Contacts between a minibinder and a Tieghemiomyces parasiticus protein

The binder covers a largely helical surface that runs from the target's amino terminus, across a neighbouring helix, to the edge of a strand. The target is a ribosomal protein/NADH dehydrogenase domain-containing protein from Tieghemiomyces parasiticus, and the binder is a 75-residue minibinder. All structures and binding outcomes here are computational estimates, and none has been measured.

Target sequence: MSLPLRVQKVVKNLITGPGAVALPKRVAEIAVQFPKKGGNITAKQFAETIVPRLQFSNPQVHFSVGRLGTGWDEGINVVFDDATQANIPVGDGNLEEVYKNFTEAVAEGPAPST

Starting binder: SEELAKEIKEVIATAKSFPDDQEVAILFTEILEAFEKGLLSEKDKEIVRRLILLYRTGKENGINPFPSAGLFKNQ

At the outset, the binder's second helix lies against target P4, R6, V7 and V10, while its third runs from target L3 past F56 and Q55 to V65. Each round alters the running best, and substitutions are carried forward only when the variant improves on it.

In the first round, I31Y with G70Q seems to diminish predicted affinity sharply. In the second helix, I31 rests on target V7. The larger tyrosine also reaches target L3, which loses its contacts with binder L40 and I47. Crowding is a plausible cause, although loop position 70, without a lasting target contact in either form, may contribute.

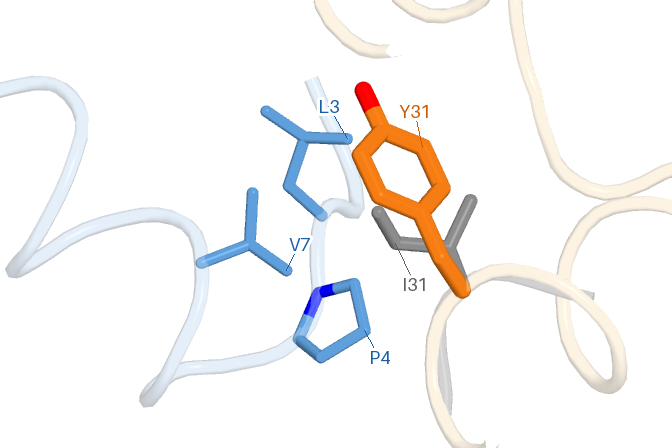
I31Y beside target L3, P4 and V7, with the old side chain gray, the new one orange and target residues blue. In every panel, a dashed line is a polar contact in that particular model; a bond that most other predictions lack is treated as absent in the text.

According to the prediction, the D44N and K73H variant binds no differently from the running best. Third-helix position 44 touches target L3 with or without its charge, and loop position 73 has no settled partner. Binder L40 again leaves L3, so that loss alone is unlikely to explain the first round.

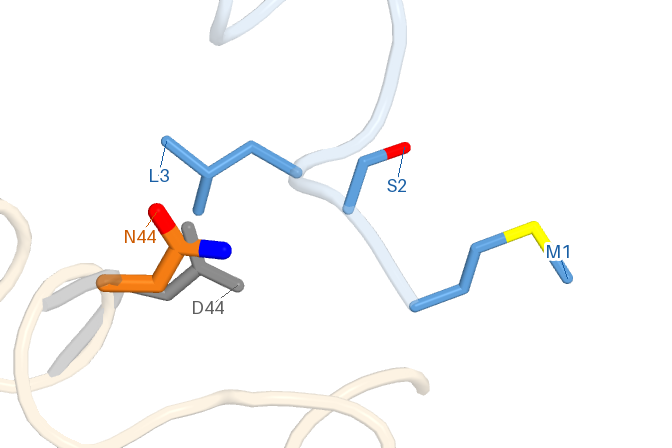
D44N with target M1, S2 and L3.

Provided A34S and P65F are present, the binder's hold is expected to tighten. In the fourth helix, P65 only grazes target P52, whereas phenylalanine lies against both V51 and P52. In the second helix, serine retains little of alanine's contact with target P4. Covering a nonpolar patch with an aromatic ring is the likelier benefit, though neither substitution is tested alone. Both enter the running best.

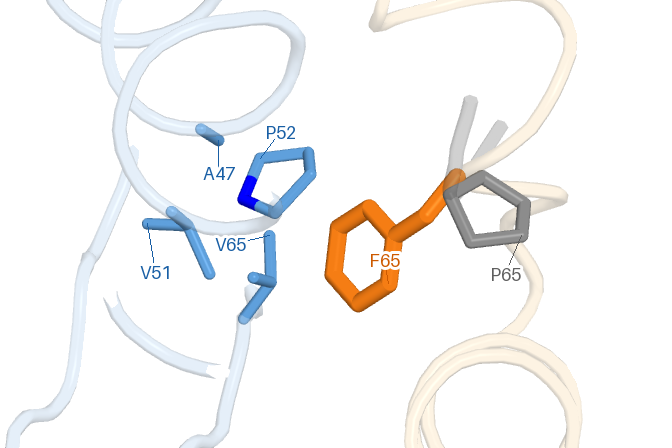
P65F with target A47, V51, P52 and V65.

N61H with G70N seems to leave modelled affinity intact. At the end of the third helix, histidine reproduces asparagine's contacts with target S64 and V65, including the hydrogen bond to the V65 backbone. Loop residue 70 still finds no regular partner.

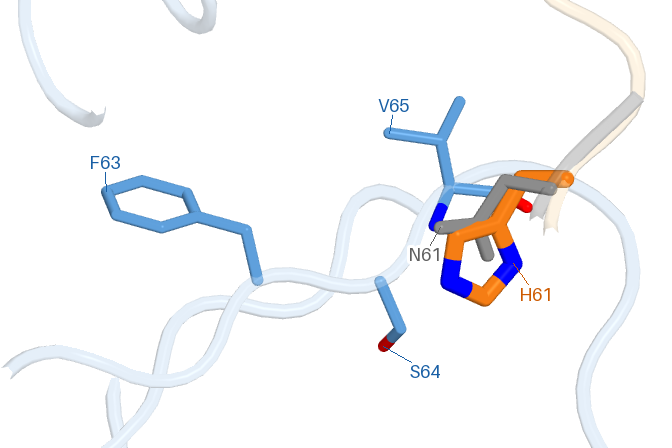
N61H with target F63, S64 and V65.

According to the prediction, the E23Y and F66Y variant binds about as well as the running best. In the second helix, Y23 meets target R6, which glutamate does not engage. In the fourth, Y66 preserves the ring's contact with target V10. Binder I63 also gains target A47 and E48, yet the extra contacts bring no evident advantage.

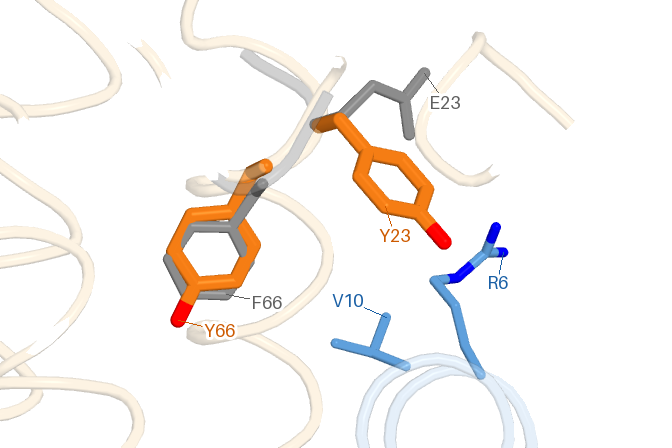
E23Y and F66Y with target R6 and V10.

With I47K and N61V in the third helix, the binder's grip is predicted to hold. Lysine keeps isoleucine's contact with target L3 but gives up F56. Valine stays against target S64 and V65, although its side chain cannot form asparagine's hydrogen bond. The lost interactions may be dispensable, or offset by new hydrogen bonds from binder S68 and A69 to target E48 and N13.

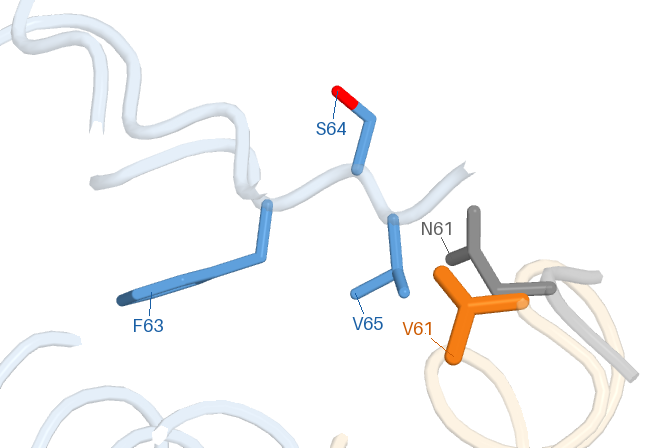
N61V with target F63, S64 and V65.

The loop substitutions L39E and L71M appear to leave computed affinity unchanged. Position 39 loses a backbone hydrogen bond to target S2 and now merely brushes M1 and S2. Where L71 touches target L14, flexible methionine spreads across V10, N13 and L14. The gain and loss may cancel.

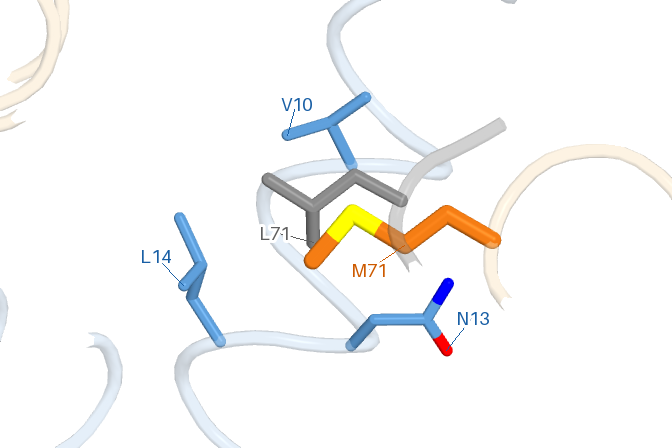
L71M with target V10, N13 and L14.

The prediction has the I26V and F72L variant binding much like the running best. In the second helix, the shorter valine still reaches target R6, suggesting that isoleucine's extra carbon is not needed. Neither residue at loop position 72 contacts the target consistently.

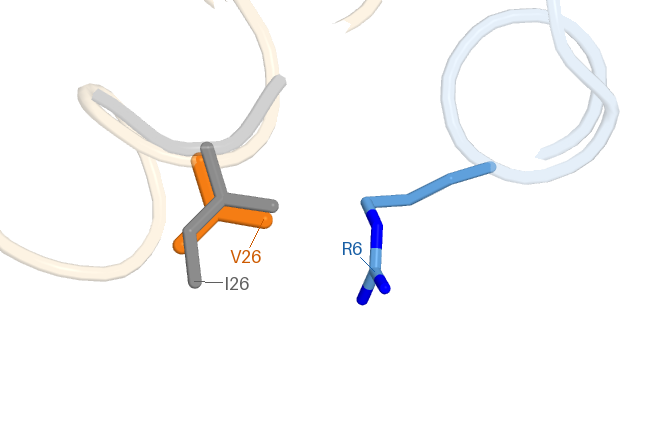
I26V with target R6.

Provided R50W and A69L are present, the hold is expected to loosen greatly. In the third helix, R50 lies along target F56 and P59 and donates a hydrogen bond to the F56 backbone. Tryptophan loses that bond and settles among target L14, Q55 and F56, while binder L51 and L53 lose F56 and Q55, respectively. In the fourth helix, L69 engages target V10, N13 and L14, where alanine has no lasting contact. Either larger residue may disturb the existing fit by more than its new contacts repay.

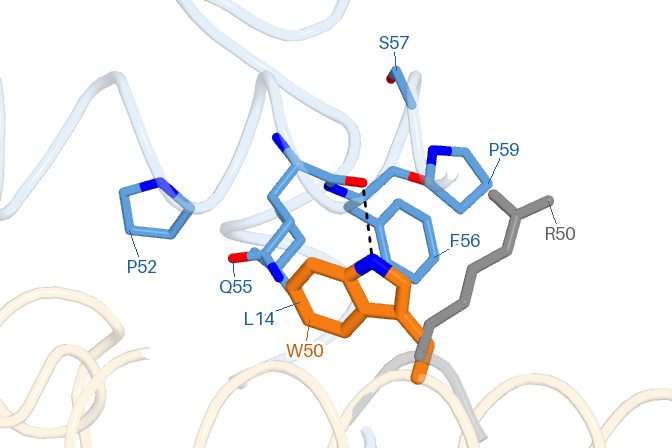
R50W with target L14, Q55, F56 and P59.

L27F with D44E seems to preserve predicted affinity. In the second helix, phenylalanine covers target R6, V7 and V10, just as leucine does. D44 bonds to target S2 and touches L3; the longer glutamate also reaches M1 and hydrogen-bonds to the S2 and L3 backbone. Such bonds near an exposed chain end may earn little, since water competes for them.

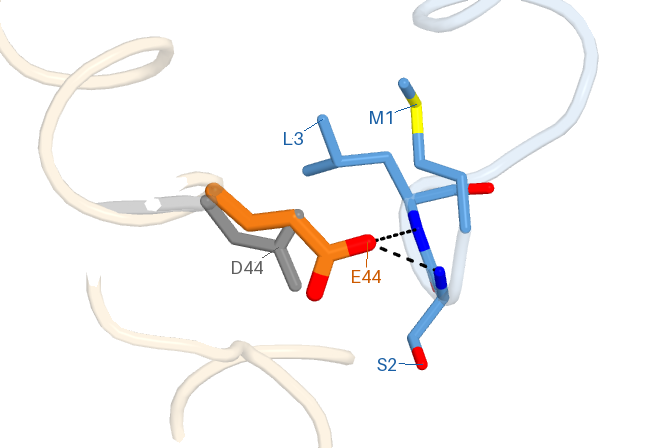
D44E with target M1, S2 and L3.

According to the prediction, the S34N and L54Y variant binds far worse than the running best. Third-helix L54 sits among target L14, P52 and Q55, and tyrosine brings a larger ring and a hydroxyl to the same neighbours. Position 34 trades a glancing contact with target P4 for a hydrogen bond to the S2 backbone. The second helix loses contacts with target R6 and V10, which suggests that the binder seats differently, perhaps to accommodate tyrosine.

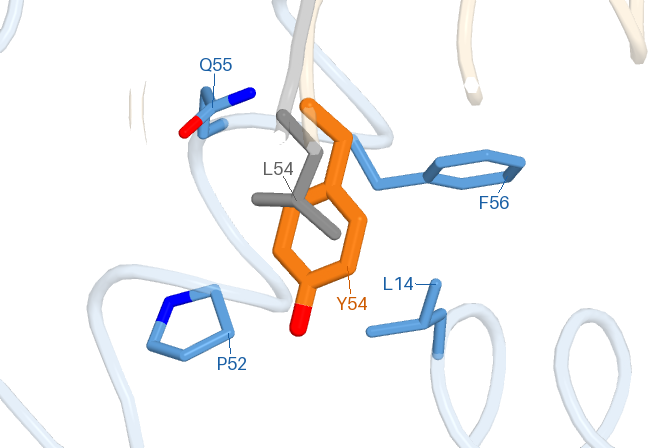
L54Y with target L14, P52, Q55 and F56.

With N61T and S68T present, the modelled hold loosens. T61 remains against target S64 and V65 without the bond to the V65 backbone, and fourth-helix position 68 has no stable contact before or after. Binder I26 and E30 no longer nestle against target R6. Since the similarly branched valine drops the same bond at position 61 without a net penalty, the contacts do not clearly explain this result.

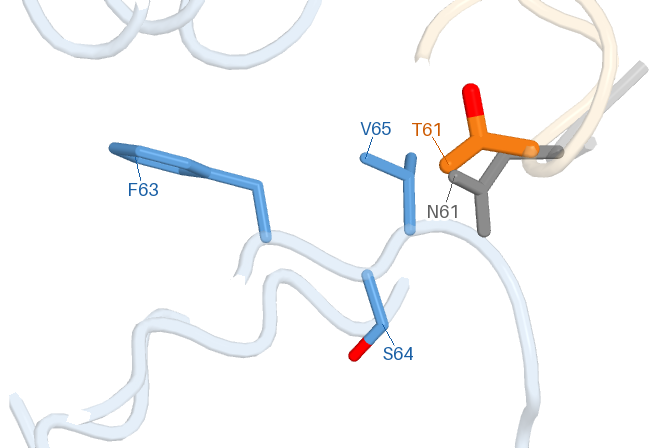
N61T with target F63, S64 and V65.

T57I with F65L seems to diminish computed affinity. In the third helix, T57 hydrogen-bonds to target Q55 and touches F63; isoleucine, lacking a hydroxyl, simply leans on Q55. Leucine at binder position 65 leaves target V51 and P52 for V65. A polar bond and aromatic cover disappear together, so their costs cannot be separated.

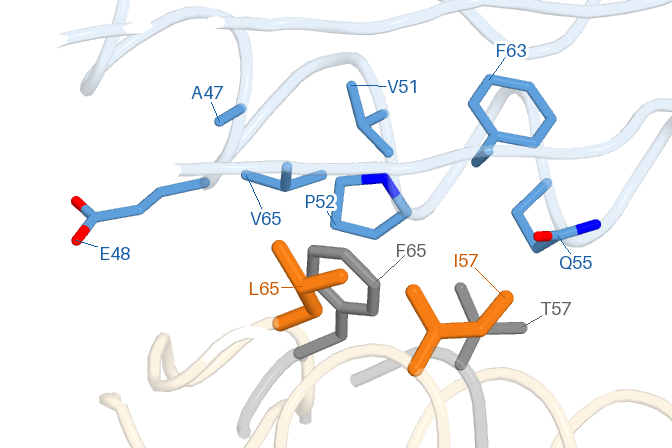
F65L and T57I with target V51, P52, Q55, F63 and V65.

According to the prediction, the E30V and F72R variant binds no differently from the running best. In the second helix, valine keeps contact with target P4 but loses R6, including glutamate's salt bridge. Loop position 72 remains unengaged. The bridge apparently contributes little, as is common for charge pairs exposed to water.

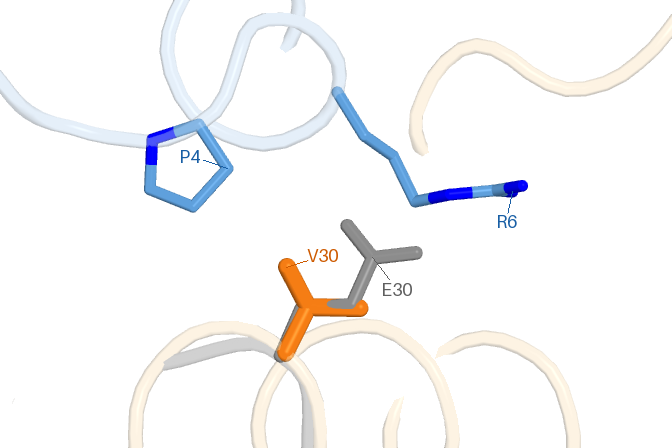
E30V with target P4 and R6.

Provided S34F and L71I are present, the binder's grip is expected to hold. Serine only skims target P4, whereas phenylalanine covers S2, L3 and P4, with binder L40 losing L3. Loop residue 71 moves from target L14 to E48. The ring is tolerated, but these exchanges yield no net benefit.

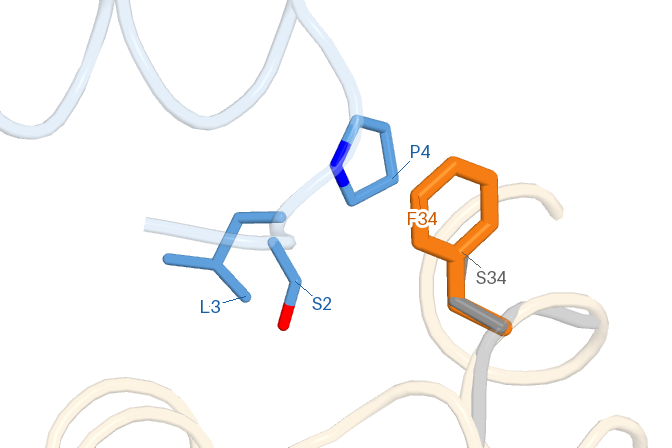
S34F with target S2, L3 and P4.

T57F with G70N seems to lower predicted affinity. Phenylalanine reaches target V51, Q55, F63 and S64 but forfeits threonine's hydrogen bond to Q55, and binder L53 loses target Q55 and P59. N70 makes only a faint new contact with target T49. Both variants with a nonpolar residue at position 57 fare worse, suggesting that threonine's hydroxyl, its small size or both matter.

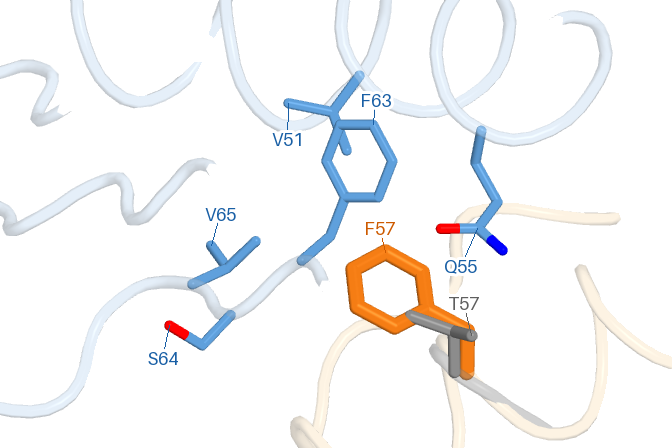
T57F with target V51, Q55, F63, S64 and V65.

The prediction has the L54F and F65E variant binding far worse than the running best. F54 retains leucine's partners and adds target F56. E65 abandons the nonpolar target pair V51 and P52 for a salt bridge with target R67, and the whole binder shifts. Excess bulk at position 54 would fit the tyrosine result, but replacing the ring at 65 with a charge may matter as much.

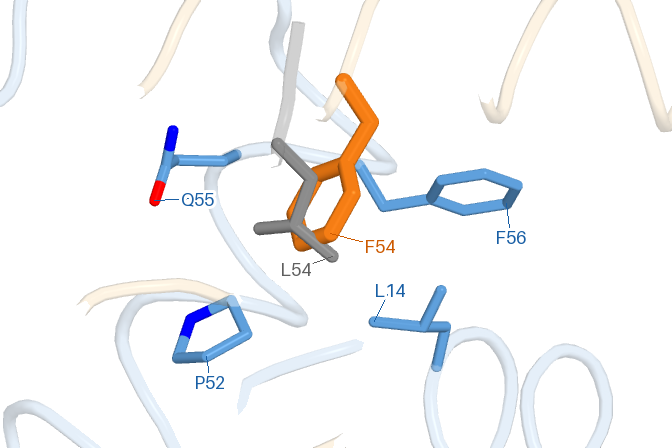
L54F with target L14, P52, Q55 and F56.

Provided P67S and G70N are present, the hold is predicted to tighten. Fourth-helix position 67 has no lasting target contact in either form, and loop residue 70 goes from none to a light touch on target N13. Their neighbours change more: binder S68 hydrogen-bonds to the target E48 backbone, the L71 backbone bonds to target N13, and F72 meets target V10. Replacing a rigid proline and a flexible glycine may let the tail settle onto the target. G70N brings no improvement in its earlier pairings, which points to P67S or the combination. Both are kept.

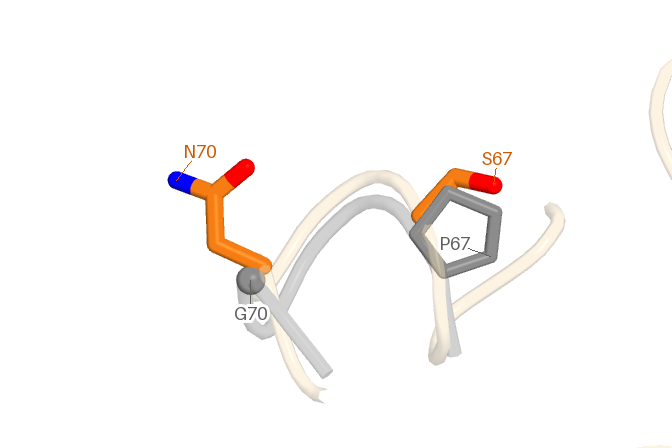
G70N and P67S, with no target residue near enough to be drawn.

The best design overall carries A34S, P65F, P67S and G70N. It is predicted to bind far better than the starting design, and its interface is modelled with confidence.

Final binder: SEELAKEIKEVIATAKSFPDDQEVAILFTEILESFEKGLLSEKDKEIVRRLILLYRTGKENGINFFSSANLFKNQ

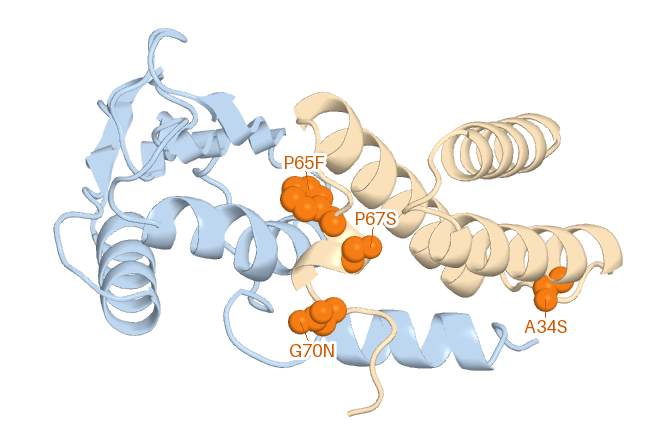
The final complex, with the target pale blue, the binder pale orange and side chains that differ from the start as orange spheres.

The predictions favor a closely fitted third helix: arginine at binder position 50 to bond with the target F56 backbone, leucine at 54 among target L14, P52 and Q55, and a small hydroxyl-bearing residue at 57 for target Q55. They also favor phenylalanine at 65 over target V51 and P52, and a tail, here containing S67 and N70, that can lie along target V10, N13 and L14. Nonpolar residues at binder positions 27 and 31 complete the cover of target V7. Because the substitutions come in pairs, these individual preferences remain inferences.

Binder positions 26, 30, 44 and 47 tolerate the changes tried, and 61 accepts histidine or valine, though the threonine variant fares worse. The predictions argue against the aromatic replacements tried at 31, 50, 54 and 57, and against giving up the ring at 65. On this target they favor designs that extend coverage while preserving the fit of the central helix.